# Side-chain swaps in a minibinder against a BrnT family toxin

The target is a bacterial toxin of the BrnT family. Its site combines an exposed strand, a helix bearing acidic and aromatic side chains, and an N-terminal loop.

Target sequence: MEIFEGIDGFQWDVSNIEKNHLKHDVLSSECEEIFFNNPLLVFEDIKHSHHEARYYVLGKTNNNRSLFVVFAVRNKLIRVISARDMSKKERSIYETEAKKNTDV

Starting 85-residue minibinder: QVARRYVIEELGEYAFRILANMFKKAVRERDLASARRVFYDYPQFFSPEFQELEERLIEALARRDDDEIERLLREYEELLREESR

Here is the predicted structure of the unmutated complex.
């Protein structure tokens, strides 16, 4: 199932733009970039999905920066809730899953 | 804790739709920086016909030529409707 079916873009406002930039040095543009670079690993977060679906994402920016991003879908838009660099464990998970899907 | 995992290798169809909407929004908001970012950072998702219109819109935005912006944006939206068929 493609979780991006019907998605029209991103939702940004002052609170989520500045929060991620100031806290983790991640630009809103970097958060967007990971959705346009393959592979992209998406995990549905059941623990936080009581009122709206929330997702974790592991992906790469255009400059190969490894990001962990939490987002929800609101009104057909991706709203980034938080974004930061991947941890060592998350990078390992990402690299392992990327290898499974690489033609050899 | 995690119910479902997805590995997404092919983004083409969804990437084009999202990026075209981002470009339209940037134009509507007169956000030249965002329009340029879509055009220069993601050209692989757009056909040459879309790229030509995007470049003309960026030039019109830079000149603040509102009549040309609105005319070209209507042309862009029509091209999008044709692509959806």
């Amino acid at each position: 199932m493609e979780i991006f079916e019907g998605i029209d873009g991103f939702q940004w406002d002052v609170s989520n733009i500045e929060k991620n930039h100031l806290k983790h040095d991640v630009l809103s543009s970097e958060c967007e970039e990971i959705f346009f670079n393959n592979p992209l690993l998406v995990f549905e977060d059941i623990k936080h999905s009581h009122h709206e679906a929330r997702y974790y994402v592991l992906g790469k920016t255009n400059n190969n920066r490894s990001l962990f991003v939490v987002f929800a879908v609101r009104n057909k838009l991706i709203r980034v809730i938080s974004a930061r660099d991947m941890s060592k464990k998350e990078r390992s998970i990402y690299e392992t899953e990327a290898k499974k899907n690489t033609d050899v | 804790q995690v119910a479902r995992r997805y590995v997404i290798e092919e983004l083409g169809e969804y990437a084009f739709r999202i990026l075209a909407n981002m470009f339209k929004k940037a134009v509507r908001e007169r956000d030249l920086a965002s329009a340029r970012r879509v055009f220069y950072d993601y050209p692989q998702f757009f056909s040459p016909e879309f790229q030509e219109l995007e470049e003309r819109l960026i030039e019109a935005l830079a000149r603040r030529d509102d009549d040309e912006i609105e005319r070209l944006l209507r042309e862009y939206e029509e091209l999008l409707r044709e692509e959806s068929r």

All structures and binding outcomes here are computed predictions, not measurements.

## M22W

Placing M22W in the binder's first helix is predicted to weaken binding. Methionine rests against target F10, while tryptophan also reaches G9 and E32 and forms a backbone hydrogen bond with D8. These added contacts do not explain the decline.

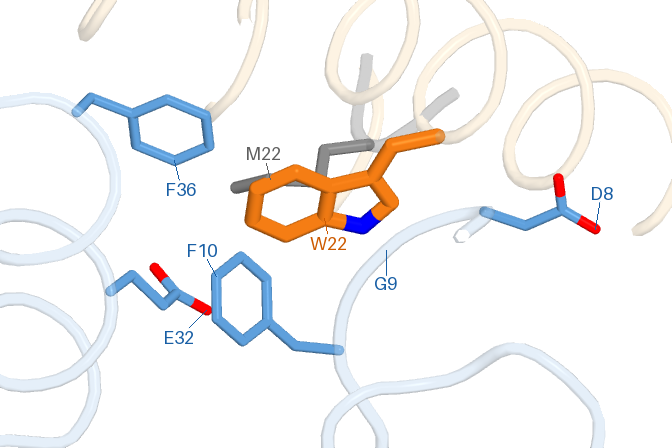
M22W near target D8, G9, F10 and E32, with the old side chain gray, the new one orange and target residues blue. These views use one predicted model apiece and draw its polar contacts as dashes; the text counts only contacts that most of the models share.

## N21K and Y42M

This variant comes out behind the running best, still the starting design, in the prediction. In the first helix, N21K trades a hydrogen bond to target D8's backbone for a salt bridge with its side chain. The loop swap Y42M keeps target F36 but loses E33. The pose also shifts, shedding strand contacts, and neither swap can be blamed alone.

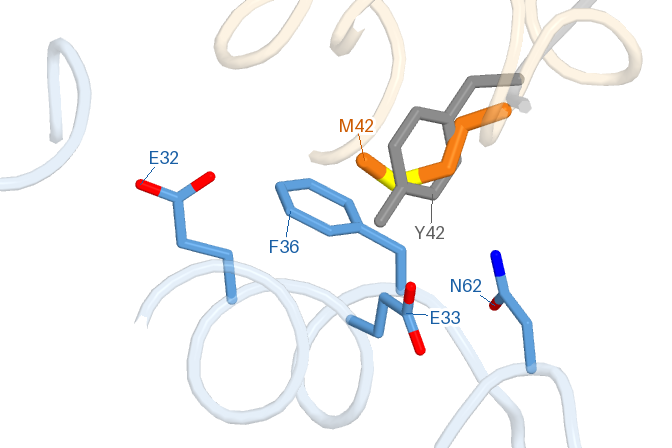
Y42M beside target E33 and F36.

## A3R

A3R is predicted to be harmless but no improvement, and is not retained. In the binder's strand, alanine only grazes target E44 and I46. Arginine lies against target Y56 and hydrogen-bonds to it, without evident benefit.

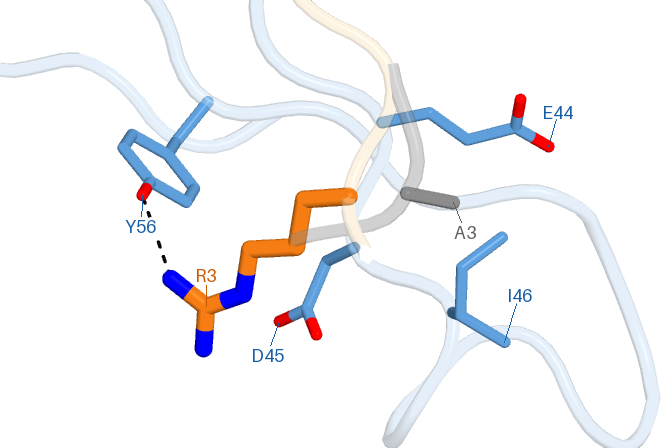
A3R with target E44, I46 and Y56.

## Y42K

Y42K is expected to reduce affinity. Lysine keeps target F36 and hydrogen-bonds to N37, but gives up tyrosine's contact with E33. Despite the acidic surroundings, a broad ring seems to suit this surface better than a flexible positive side chain.

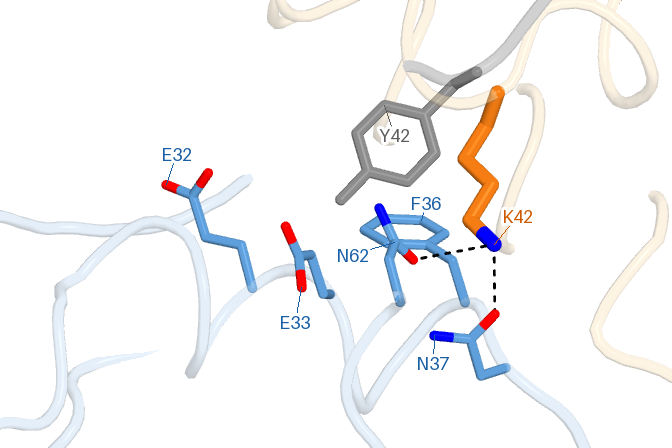
Y42K near target E33, F36 and N37.

## Q1N, R5V and R37Y

Together, these swaps are predicted to be harmful. The binder's first residue stays peripheral. R5V, in the strand, keeps target F43 but loses a salt bridge to E97, while R37Y, in the second helix, loses one to target E32. Lost charge pairing is a plausible cause, though no swap is isolated.

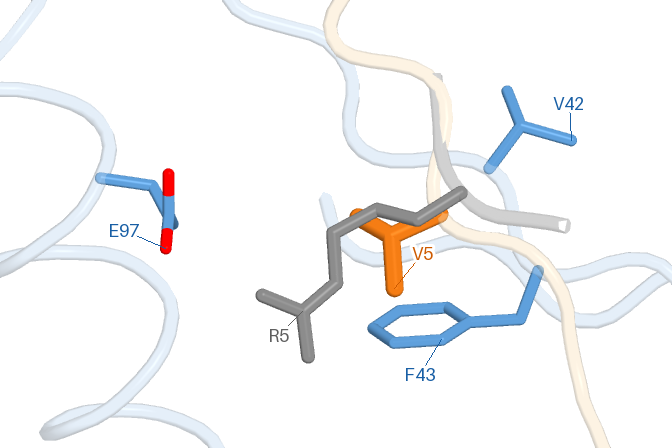
R5V beside target F43 and E97.

## R5V and Y42W

This pair comes out ahead in the prediction and becomes the running best. Valine again keeps target F43 without the E97 salt bridge. Tryptophan covers target E33 and F36 as tyrosine did, perhaps more fully, and binder I18 gains target G9. Credit cannot be divided, but the E97 salt bridge appears dispensable here.

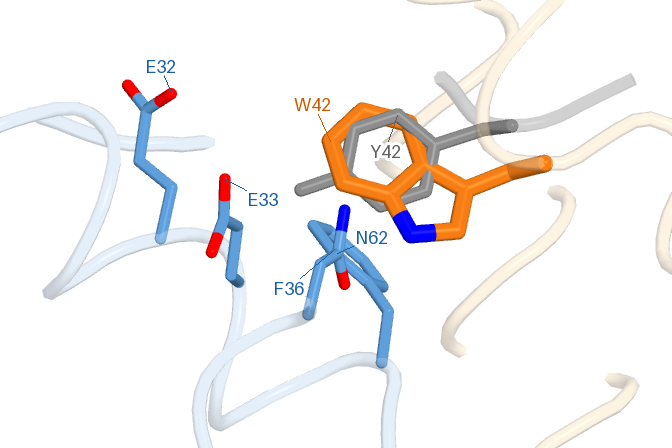
Y42W with target E33 and F36.

## V7G

V7G is predicted to strengthen binding and is carried forward. Valine, just past the binder's strand, touches target L41 and N101, whereas glycine only brushes N38. The pose shifts: binder R4 moves its backbone pairing from target E44 to V42 and gains a salt bridge to E2, while binder V5 moves from target F43 to L41. Glycine's flexibility may let the strand settle into a better register.

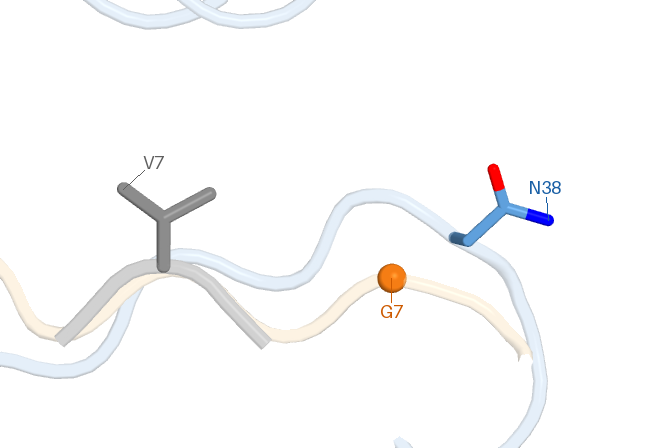
V7G near target N38, with the old binder laid onto the new pose.

## E10F

The prediction puts E10F behind the running best. Neither side chain at this first-helix position contacts the target steadily, so contacts offer no explanation.

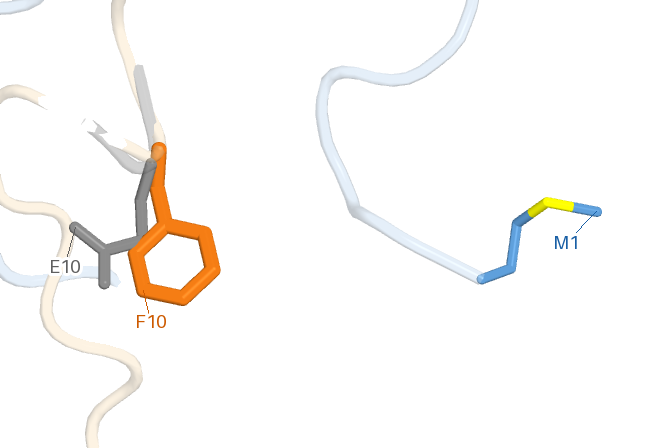
E10F with target M1.

## V5F and M22V

These swaps are expected to reduce affinity sharply. Phenylalanine extends the strand's contact from target L41 to P39 and N101. However, M22V withdraws from target F10 and F36, and binder I18 loses target G9 and F10. Thinner hydrophobic packing along the helix may outweigh any gain at the strand.

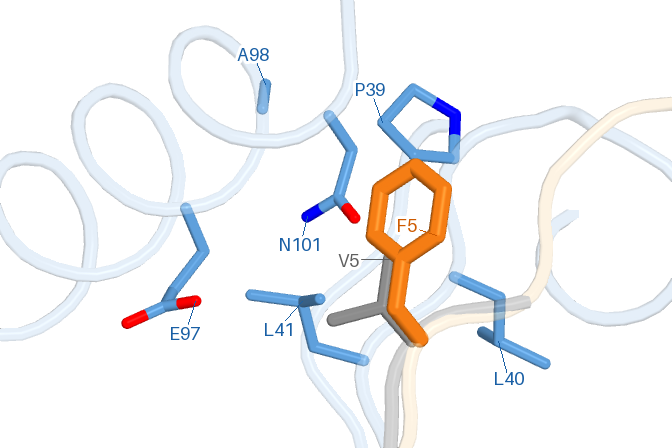
V5F among target P39, L41 and N101.

## R4A, R17L and I18M

This variant is predicted to be very harmful. R4A keeps its backbone bond to target V42 but loses the E2 salt bridge. In the first helix, R17L gives up both a salt bridge to target D8 and a hydrogen bond to I7's backbone, while I18M keeps its neighbors and adds target I78. The lost polar contacts are plausible culprits, although methionine could also fit less well.

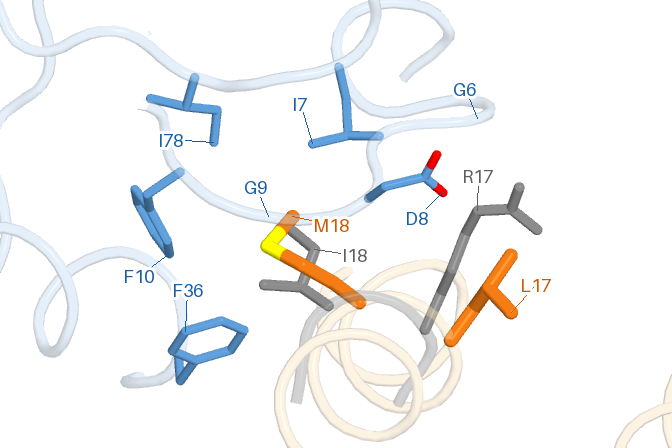
I18M and R17L near target I7, D8, F10, F36 and I78.

## V5L, I8Q and Y14L

Much weaker binding is predicted for this combination. V5L adds target P39 and N101 to its L41 contact. In the first helix, I8Q nearly releases target N38, and Y14L keeps target F4 but loses E5. Poorer helix packing may be responsible, or extra bulk in the strand.

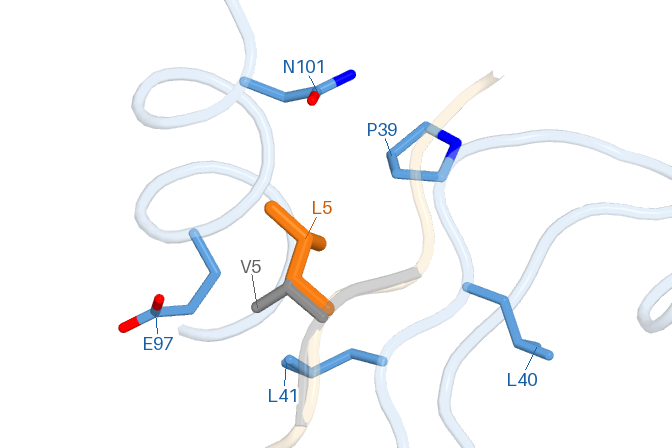
V5L beside target P39, L41 and N101.

## R17Y and W42I

The pair comes out far behind in the prediction. Tyrosine lies against target I7 and D8 and hydrogen-bonds to D8, but cannot reproduce arginine's salt bridge. W42I keeps target F36 and loses E33, as the other nonaromatic replacements did. Binder I18 also loses target G9 and F10, so several losses may contribute.

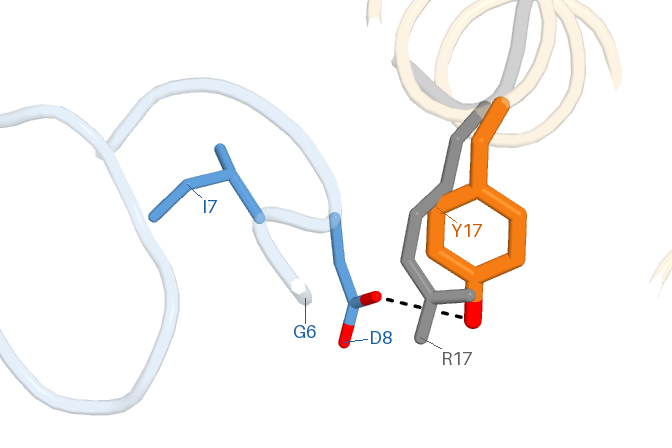
R17Y with target G6, I7 and D8.

## L19I and R37T

Affinity is expected to fall steeply with these swaps. L19I, in the first helix, still meets target F36. Threonine, short and uncharged, loses arginine's salt bridge to target E32 and its hold on S29. That makes R37T the likelier cause, though it is not tested alone.

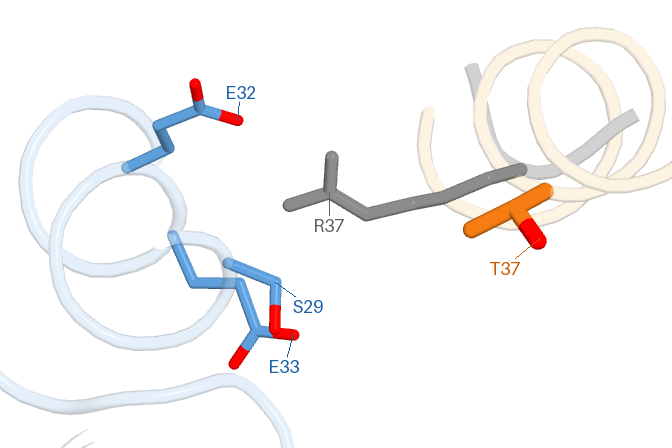
R37T near target S29, E32 and E33.

## L11M, I18S and F45W

This variant is predicted to weaken binding greatly. L11M, in the first helix, spreads from target N37 to F36 and N38. The loop swap F45W exchanges packing against target F36 for a hydrogen bond to its backbone. I18S keeps target F36 and bonds to I7's backbone, but loses nonpolar contact with I7, G9 and F10. The new hydrogen bonds seem a poor substitute for hydrophobic burial.

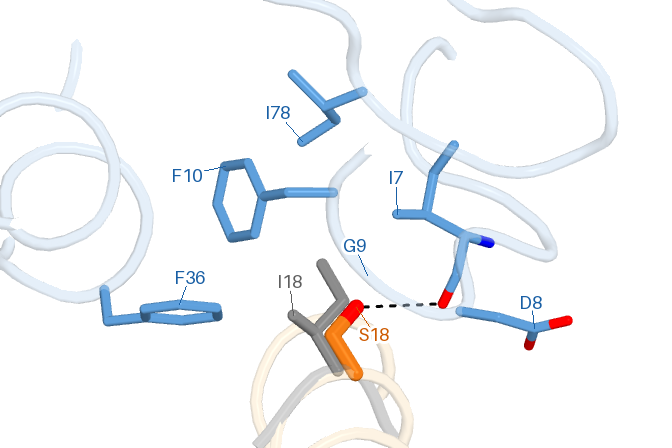
I18S among target I7, G9, F10 and F36.

## Y6E and R37H

The prediction places this pair far behind the running best. In the strand, Y6E loses target F4, V42 and the backbone bond to L40, touching M1 instead. R37H loses target S29 and scarcely reaches E32. Either change could account for the decline.

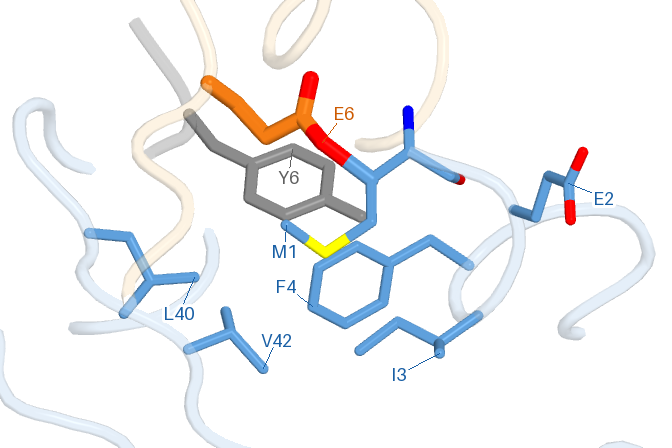
Y6E near target M1, F4, L40 and V42.

## V2P, R4A and L11I

These swaps are expected to enhance affinity and join the running best. Just before the strand, proline settles against target F43 and E97, where valine only skimmed V42 and F43. R4A again keeps its backbone bond to target V42 without the E2 salt bridge, suggesting that bridge is expendable. L11I extends from target N37 to F36 and N38. Broader packing may explain the gain, which belongs to the swaps jointly.

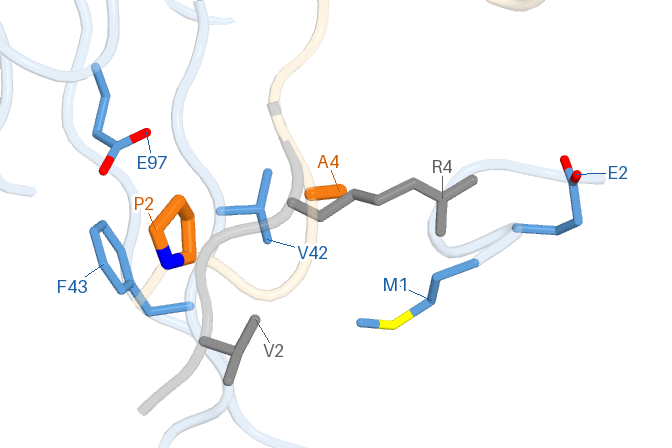
R4A and V2P with target E2, V42, F43 and E97.

## The resulting design

The overall best carries V2P, R4A, R5V, V7G, L11I and Y42W. It comes out far ahead of the start in the prediction, with a confidently modelled interface.

Final sequence: QPAAVYGIEEIGEYAFRILANMFKKAVRERDLASARRVFYDWPQFFSPEFQELEERLIEALARRDDDEIERLLREYEELLREESR

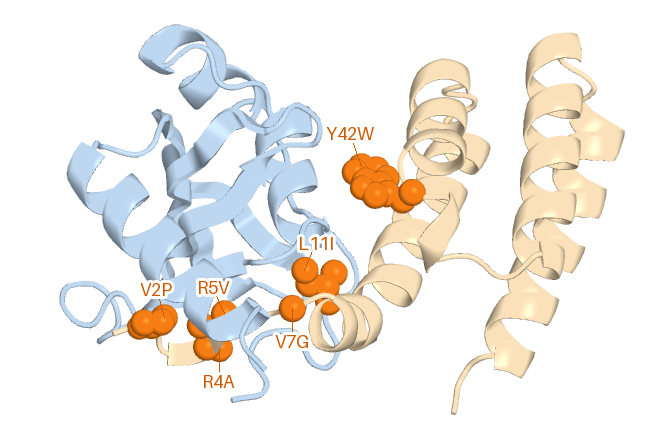
The final complex, with the target pale blue, the binder pale orange and side chains that differ from the start as orange spheres.

## What this target wants

The predictions favor a binder strand whose backbone pairs with target L40 and V42. On the binder, that means compact residues at positions 2, 4 and 5, tyrosine at 6 and glycine at 7.

They also favor hydrophobic cover over target F10 and F36, supplied by binder I11, A15, I18, L19 and M22, with an aromatic ring at 42. Binder Y14 covers target F4. Arginines at binder positions 17 and 37 pair with target D8 and E32, respectively, and hydrogen-bond to nearby backbone.

The predictions disfavor replacing those arginines, removing the rings at binder positions 6, 14 or 42, making 18 small and polar, resizing 22, or placing phenylalanine at 10. Most of these preferences are inferred from combined swaps, and extra contacts alone do not ensure stronger predicted binding.